Side-chain preferences of a minibinder against a viral CRAL-TRIO domain protein

A glutamate stands out on one helix of the target, a negative charge beside a patch of leucine, isoleucine, valine and phenylalanine side chains. The target is a CRAL-TRIO domain-containing protein from a viral metagenome, and the sequence used may be a single domain of it. The binder is a helical miniprotein of 65 residues. All structures and binding effects described here are predicted by computation, not measured.

Target sequence: MASATNIKIESFIDNKKQIHSQIFTHFSSNENIKNTKKNIMKSCMNDVLSHLCFSLDSENIILDFRYFKFLSSYENYDLMISYIVSVIQNVLKNKETIIFHVNMDTITLLHVEKHFGFIKNFSQILNNKFPDRLDICYIYNASFVFSKILGIVSVFIDKTTQQKIKLVKEI

Starting binder sequence: QEKKFSFKKFKKYYGEIENKKVKKALKKYKNDDSEDNREFLAVMLRIYYRNGLVSEEVFDKIFPN

Structure prediction before any mutation:
């Protein structure tokens, strides 16, 4: 009984560490964002969106806000949300829940204020289209800003969703 | 041109904020008069006001100029 429970817990922890390490390595790589900057006049919208949001194996979805700045005019909010929704819908064809991995690198409080319309609309659409489909949302690279951002958005999201948001700390 | 946050006015008029979730979110920062905290409170209050969660009357009292 105790041995079987311990094996299950350790296996789960090991899988989480491996996935977090792989994703953290991806978020530490600058090759794609440097290429996007160099080729901004040649980059089509879909190329930028594909770096902003994509699925991994299983129910894992990457949301890399380093690419938000290339799309952050008001006219592009609906496009970004629709693209992210399509990635979620594709995962949910075969999975019951999703796991978000969100890179908050480059996000400031002023950036959050300026683009709060996106944050609010995105949160509302996810709640309306995908109720109870979020397993966990992991936040990367959001050191001192995370608690402040969560404090602001806590008024707009329910407590169940708030409890699923986890900061990933570097070891 | 933009109205400026007053921490003194925030403390005075905090009790007039009707939205319970907003009051709870602001409560942690009510007694910290540091420059960083003033900037953060101003961001919070502007967001809540623009989203209809803090009345114009209360907002104008906290942002007097």
């Amino acid at each position: 009984m105790a041995s079987a429970t311990n094996i299950k817990i350790e296996s789960f922890i090991d899988n989480k560490k491996q996935i977090h390490s792989q994703i953290f390595t991806h978020f530490s790589s600058n090759e794609n964002i440097k290429n996007t900057k160099k080729n901004i006049m040649k980059s089509c919208m879909n190329d930028v969106l594909s770096h902003l949001c994509f699925s991994l194996d299983s129910e894992n979805i990457i949301l890399d806000f380093r690419y938000f700045k290339f799309l952050s005019s008001y006219e592009n909010y609906d496009l970004m949300i629709s693209y992210i929704v399509s990635v979620i819908q594709n995962v949910l064809k075969n999975k019951e829940t999703i796991i978000f991995h969100v890179n908050m690198d480059t996000i400031t409080l002023l950036h959050v204020e300026k683009h709060f319309g996106f944050i609010k609309n995105f949160s509302q659409i996810l709640n309306n289209k995908f109720p109870d489909r979020l397993d966990i949302c992991y936040i990367y690279n959001a050191s001192f800003v995370f608690s402040k951002i969560l404090g602001i958005v806590s008024v707009f999201i329910d407590k169940t969703t708030q409890q699923k948001i986890k900061l990933v700390k570097e070891i | 041109q933009e109205k400026k946050f007053s921490f003194k006015k925030f403390k005075k008029y905090y009790g007039e904020i009707e939205n319970k979730k907003v009051k709870k979110a602001l409560k942690k920062y009510k007694n910290d008069d540091s420059e960083d905290n003033r900037e953060f409170l101003a961001v919070m209050l502007r967001i809540y006001y623009r989203n209809g969660l803090v009345s114009e009357e209360v907002f104008d009292k906290i942002f007097p100029n």

The glutamate is target Glu113, and in the starting model it forms salt bridges with Arg46 and Arg50 on the binder's third helix. That helix also lays Phe40, Val43, Met44, Ile47, Tyr48 and Asn51 against the target, in a stretch running from target Leu109 and Lys148 past Ile152 to Phe116 and Phe156. Binder Leu53, in the following loop, touches Phe156, while Lys21 and Val22 of the binder's second helix lie against target Val155. Each variant is made from, and compared with, the best design so far, called the parent. Mutations always refer to the binder.

Arg46Tyr is predicted to make the binder bind the target far worse. The parent's arginine pairs with target Glu113, and a neutral aromatic ring cannot supply that positive charge. The variant cannot be placed on the target with any confidence, so the lost salt bridge is a plausible cause but the tyrosine's own contacts are unknown. The starting design remains the parent.

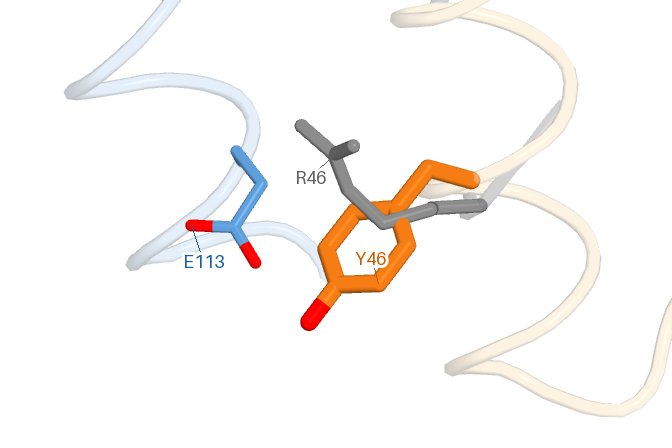
Arg46Tyr near target Glu113, with the old side chain in gray, the new one in orange and target residues in blue. Throughout, dashed lines are the polar contacts of just the one model drawn; the discussion ignores those that don't recur across predictions.

Val43Ala lowers the predicted affinity. Valine at this third-helix position rests against target Glu113, whereas alanine contacts Leu109 instead, and binder Arg46 now lies against the glutamate as well as pairing with it. A lone methyl group probably fills too little of the space between the helices. The mutation is not kept.

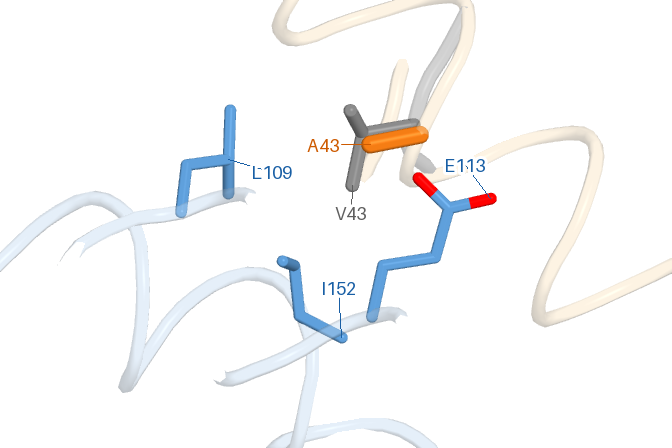
Val43Ala with target Leu109, Glu113 and Ile152.

Phe40Trp with Ile47Val gives what is computed to be a far worse binder. Tryptophan retains the phenylalanine's contacts with target Leu109, Lys148 and Ile152. Valine, one carbon shorter than isoleucine, still meets Glu113 and Phe116 but no longer reaches Ile152 or Phe156. That shortfall is the visible change, although the larger ring at position 40 may also contribute, and the paired mutations cannot be judged separately. Both are dropped.

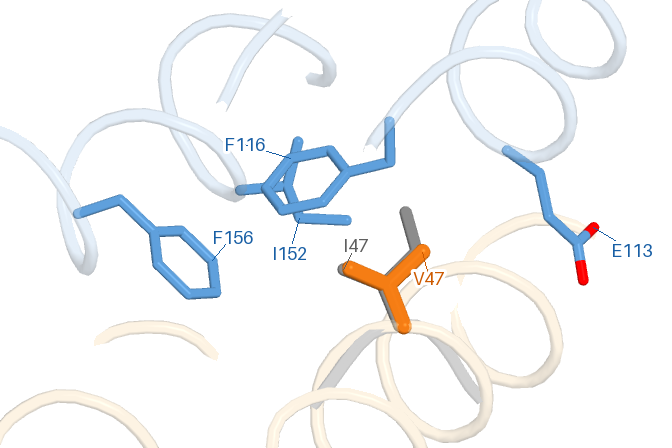
Ile47Val with target Glu113, Phe116, Ile152 and Phe156.

With Ile47Leu, the binder is expected to bind less well. Leucine has the same atoms as isoleucine but branches one carbon farther from the backbone. It keeps target Glu113 and Phe116 and, like valine, loses Ile152 and Phe156. Hydrophobicity and volume alone therefore seem insufficient, and the shape of isoleucine appears to let it span both sides of the site. Ile47 stays.

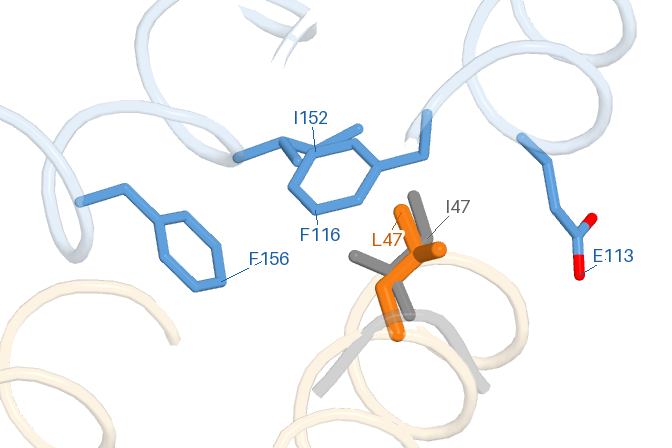
Ile47Leu with target Glu113, Phe116, Ile152 and Phe156.

The predicted effect of Met44Arg is a fall in affinity. Methionine lies against target Ile152. Arginine preserves this contact, adds one with Gly151 and forms a hydrogen bond to that glycine's backbone. The additions evidently do not compensate, perhaps because a charged group must give up water to sit beside a nonpolar surface. The parent is unchanged.

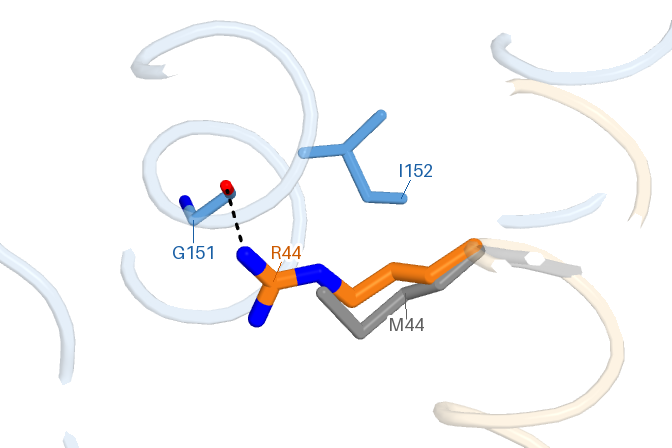
Met44Arg with target Gly151 and Ile152.

Tyr48Phe yields a better binder in the prediction. The tyrosine hydrogen-bonds to the target backbone at Gly151 and Ile152 while its ring contacts Val155 and Phe156. Phenylalanine gives up the hydrogen bonding but keeps the ring contacts, and binder Arg46 settles against Glu113. One interpretation is that the hydroxyl costs more to bury than its bonds return, leaving the ring as the useful part. This variant becomes the parent, and Phe48 is carried forward.

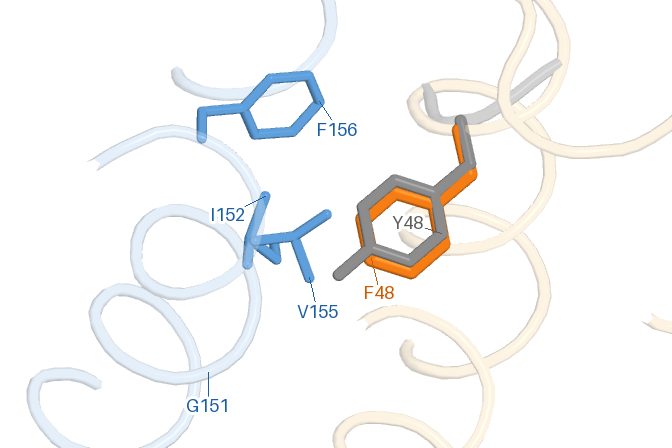
Tyr48Phe with target Gly151, Ile152, Val155 and Phe156.

Arg46Phe makes the modelled binding far weaker. In the new parent, the arginine both rests against target Glu113 and forms a salt bridge with it. Phenylalanine maintains the physical contact but has no charge to offer. Together with the tyrosine result, this suggests that covering the glutamate is a poor substitute for pairing with it. Arg46 is retained.

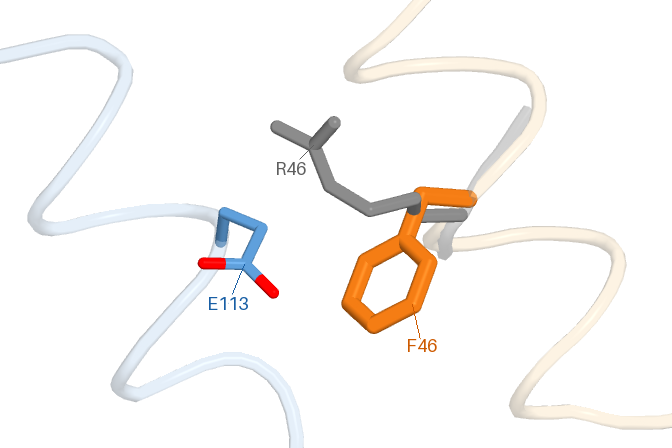
Arg46Phe with target Glu113.

Lys21Ile and Phe40Ala together reduce the computed affinity. Isoleucine at position 21, in the second helix, contacts target Val155 just as lysine does. Alanine at position 40 keeps only Lys148, losing Leu109 and Ile152. Elsewhere, binder Tyr29 meets Lys148 and Met44 meets Gly151, while Arg46 no longer lies as closely against Glu113. Removal of the aromatic ring is the likelier cause, though neither mutation is tested alone. Neither is kept.

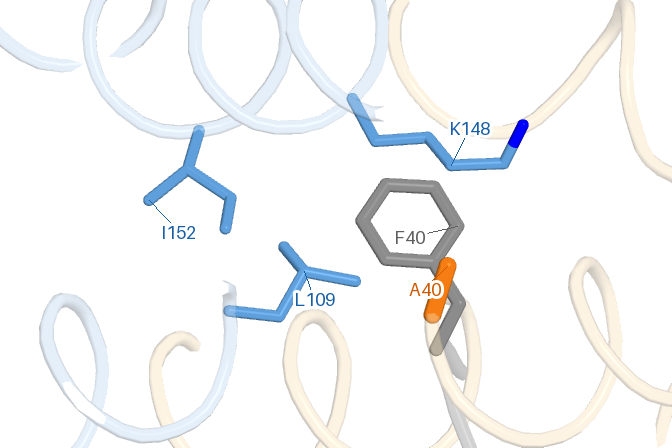
Phe40Ala with target Leu109, Lys148 and Ile152.

Arg46Asp is, by prediction, a far worse binder. It replaces the salt bridge to target Glu113 with a negative charge close to another negative charge. The salt bridge from binder Arg50, one helical turn away, disappears as well. Charge reversal thus appears to undo the whole arrangement around the glutamate, and the parent stands.

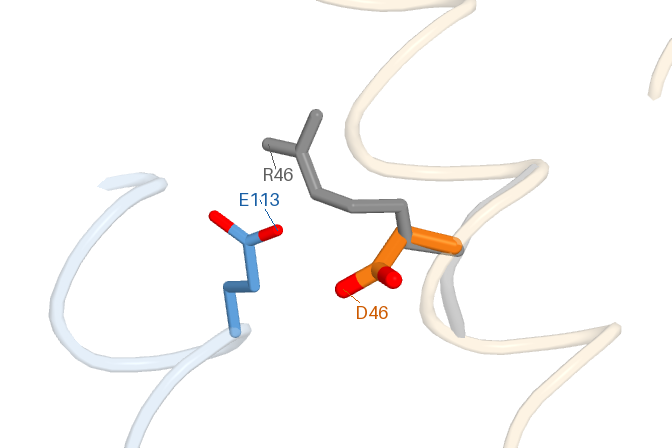
Arg46Asp with target Glu113.

Glu39Ile combined with Arg46Asn is expected to weaken binding greatly. Position 39 has no consistent contact with the target as either glutamate or isoleucine. The short, neutral asparagine only grazes target Glu113 and forms no salt bridge, and binder Val43 picks up a contact with Leu109. An effect of Glu39Ile cannot be excluded, but the outcome matches the other variants that remove the positive charge at position 46. The pair is discarded.

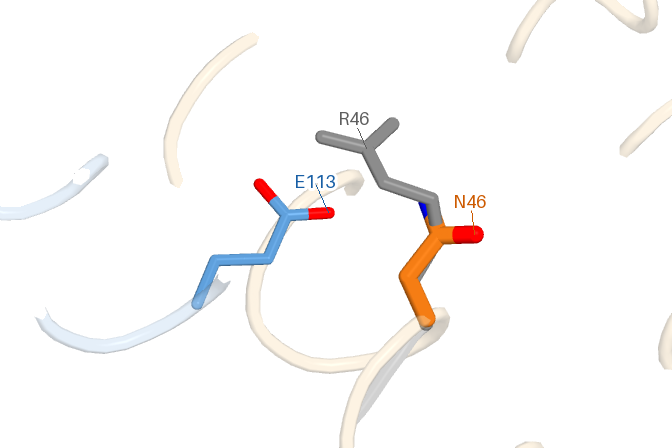
Arg46Asn with target Glu113.

Ala25Phe with Phe40Leu sharply lowers the predicted affinity. Ala25, in the second helix, lightly brushes target Gly151 and Val155, and phenylalanine makes a fuller contact with Gly151. Leucine at position 40 holds Leu109 and Lys148 but loses Ile152. The ring at position 25 may be too bulky so near the target backbone, the leucine may be too small, or both may matter. The parent keeps its alanine and phenylalanine.

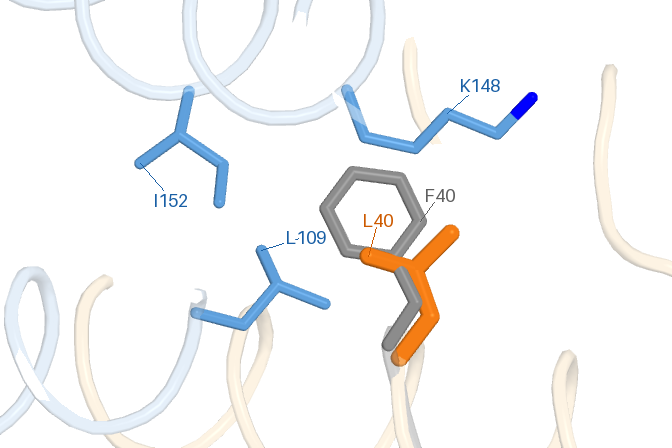
Phe40Leu with target Leu109, Lys148 and Ile152.

Val58Ala is predicted to be an essentially neutral change. The position lies in the binder's fourth helix, and neither side chain makes a lasting contact with the target, which is consistent with so little effect. With no gain to carry forward, the parent keeps Val58.

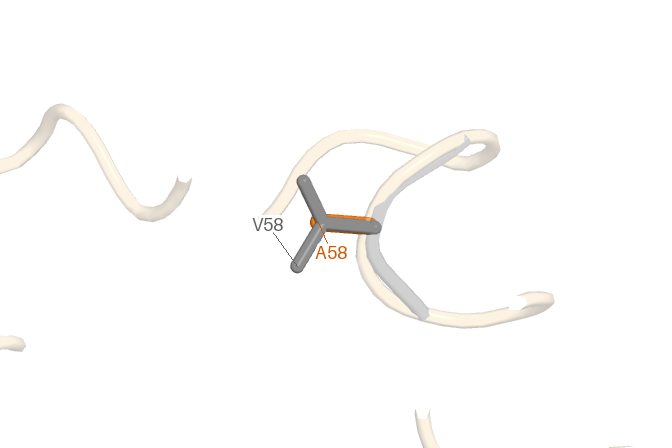
Val58Ala, with no target residue near enough to be drawn.

Leu53Tyr makes the binder bind worse in the model. The loop leucine touches target Phe156. Tyrosine keeps that contact and adds Val155, which binder Val22 also touches in this variant. The contacts do not explain the decline, since the interface appears only to gain. Leu53 is retained.

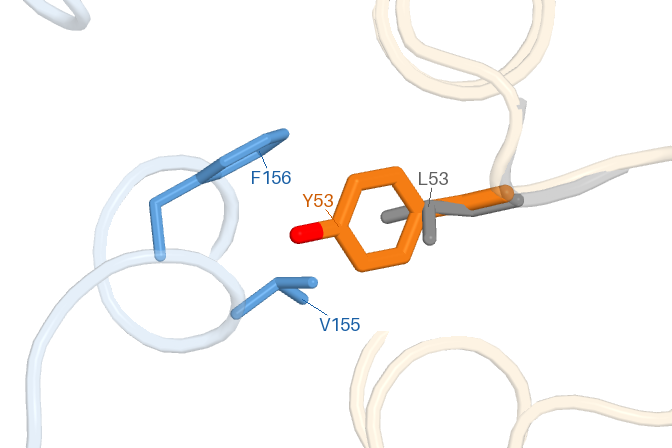
Leu53Tyr with target Val155 and Phe156.

Ile47Arg causes a large drop in computed affinity. The isoleucine sits at the center of the site, between target Glu113, Phe116, Ile152 and Phe156, and with arginine there the model finds no reliable binding arrangement. Although Glu113 is nearby, a long charged side chain probably cannot be accommodated among its nonpolar neighbors. The mutation is not carried forward.

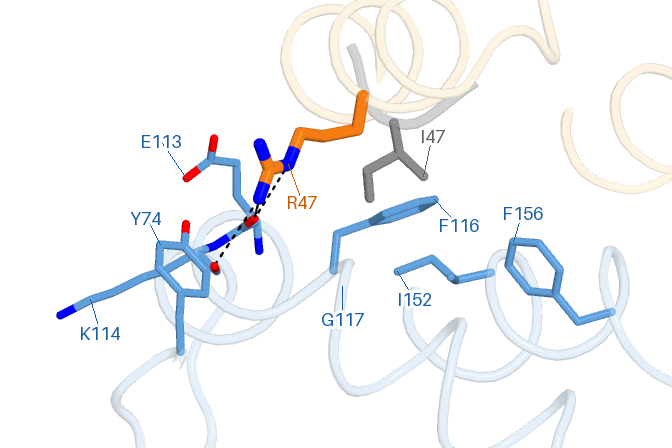
Ile47Arg with surrounding target residues, including Glu113, Phe116, Ile152 and Phe156.

Met44Glu produces a binder that is predicted to be far worse. Glutamate still touches target Ile152, but presents a carboxylate where methionine offers a nonpolar chain. Binder Phe40 loses Ile152, Arg46 draws back from its close contact with Glu113, and binder Lys28 comes near the like-charged target Lys148. Binder Val43 gains Leu109. These scattered changes suggest that the binder sits differently on the target, and the parent is kept.

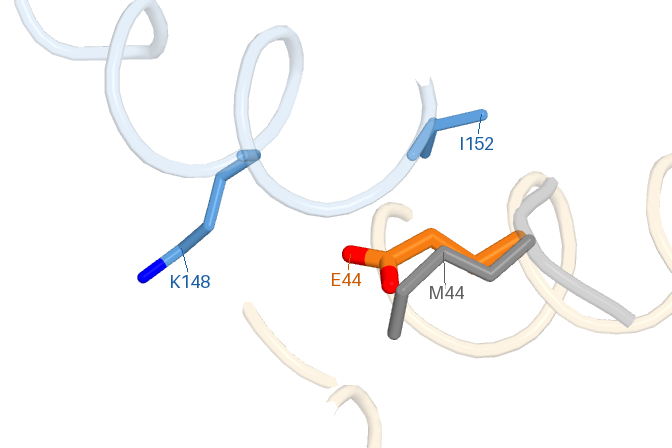
Met44Glu with target Lys148 and Ile152.

Met44Asn likewise makes the modelled binding far weaker. Asparagine contacts target Ile152, yet Phe40 again loses that residue and Arg46 again lies less closely against Glu113. Because asparagine is uncharged, the trouble at position 44 seems to be polarity in general. Arginine may fare less badly because its long aliphatic stem partly imitates methionine. Met44 stays.

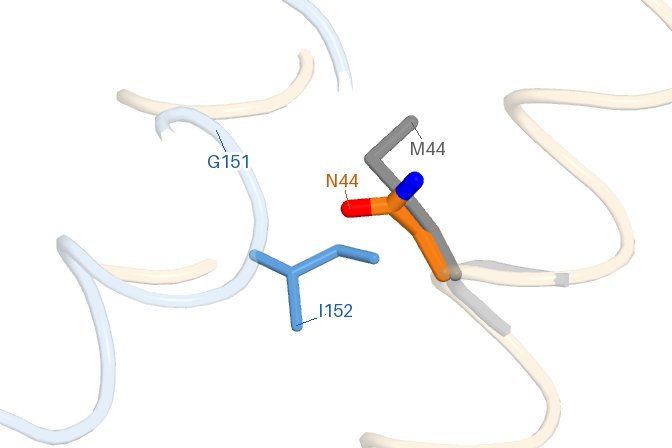
Met44Asn with target Gly151 and Ile152.

Ile47Thr together with Leu53Tyr decreases the expected affinity. Threonine keeps target Glu113 and Phe116 but loses Ile152 and Phe156. The tyrosine now leaves Phe156, contacts Phe116 and Val155, and hydrogen-bonds to Lys120, while binder Asn51 loses its own bond to that lysine. Binder Phe48 and Asn51 also lose Phe156, leaving this target ring largely unattended. Leu53Tyr is unfavorable by itself, so the decline cannot be assigned to the threonine alone. Both mutations are set aside.

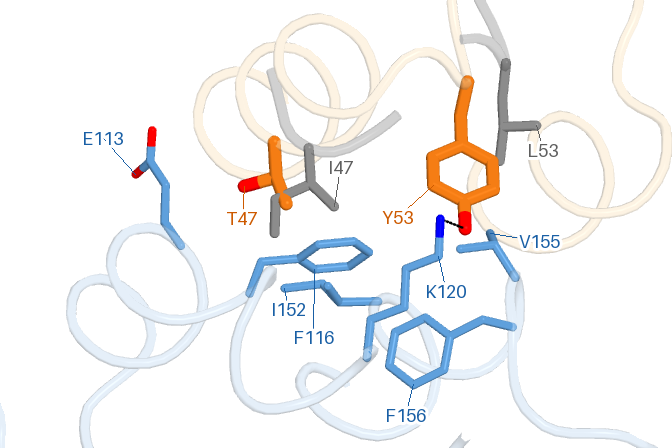
Ile47Thr and Leu53Tyr with target Glu113, Phe116, Lys120, Ile152, Val155 and Phe156.

Ala25Val with Val43Ile is computed to give a better binder. Valine at position 25 turns a glancing approach into a proper contact with target Gly151. Isoleucine at position 43 keeps Glu113 and extends to Leu109 and Leu110. Each adds a little nonpolar bulk, plausibly filling spare room, and the gain at position 43 mirrors the loss seen with alanine. Their separate contributions are unknown. Both are carried forward, and this variant becomes the parent.

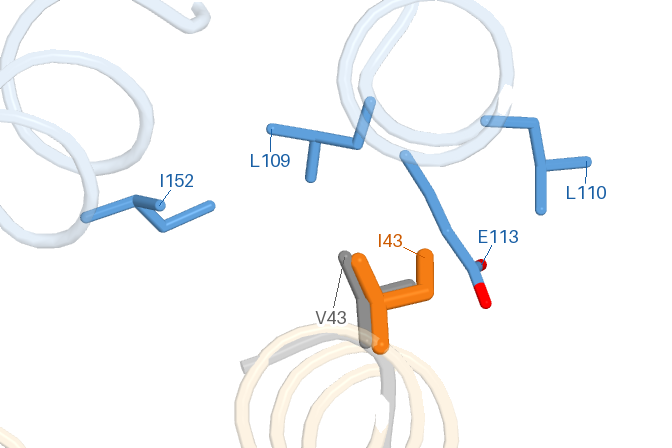
Val43Ile with target Leu109, Leu110, Glu113 and Ile152.

The best design overall carries Ala25Val, Val43Ile and Tyr48Phe. It is predicted to bind better than the starting design, and its interface is modelled with confidence.

Final binder sequence: QEKKFSFKKFKKYYGEIENKKVKKVLKKYKNDDSEDNREFLAIMLRIFYRNGLVSEEVFDKIFPN

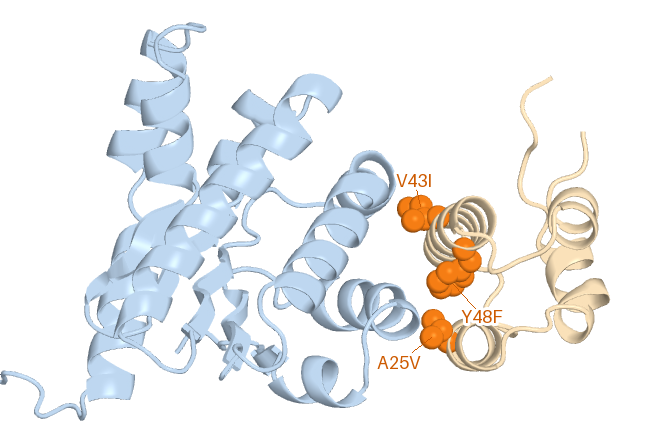
The whole final complex, with the target in pale blue, the binder in pale orange and the side chains that differ from the start as orange spheres.

Against this target, the predictions favor a helix that pairs positive charge with Glu113 and covers the adjoining surface with well-fitted nonpolar side chains. Arginine is favored at binder position 46, accompanied by Arg50, and aromatic, neutral polar or acidic replacements at 46 are to be avoided. Position 47 prefers isoleucine, the only residue tried that reaches target Ile152 and Phe156 as well as Glu113 and Phe116. Position 44 prefers methionine against Ile152 over charged or polar residues, and position 48 prefers phenylalanine to tyrosine against Val155 and Phe156.

With less certainty, because the evidence comes mostly from paired mutations, the predictions favor phenylalanine at position 40, isoleucine at 43 and valine at 25. Leucine is preferred to tyrosine at 53, and the best design retains Lys21 against target Val155 and Asn51 bonded to target Lys120. Extra hydrogen bonds or contacts do not by themselves improve predicted binding here. The better designs keep the salt bridges to Glu113 and keep Ile152 and Phe156 covered by nonpolar side chains.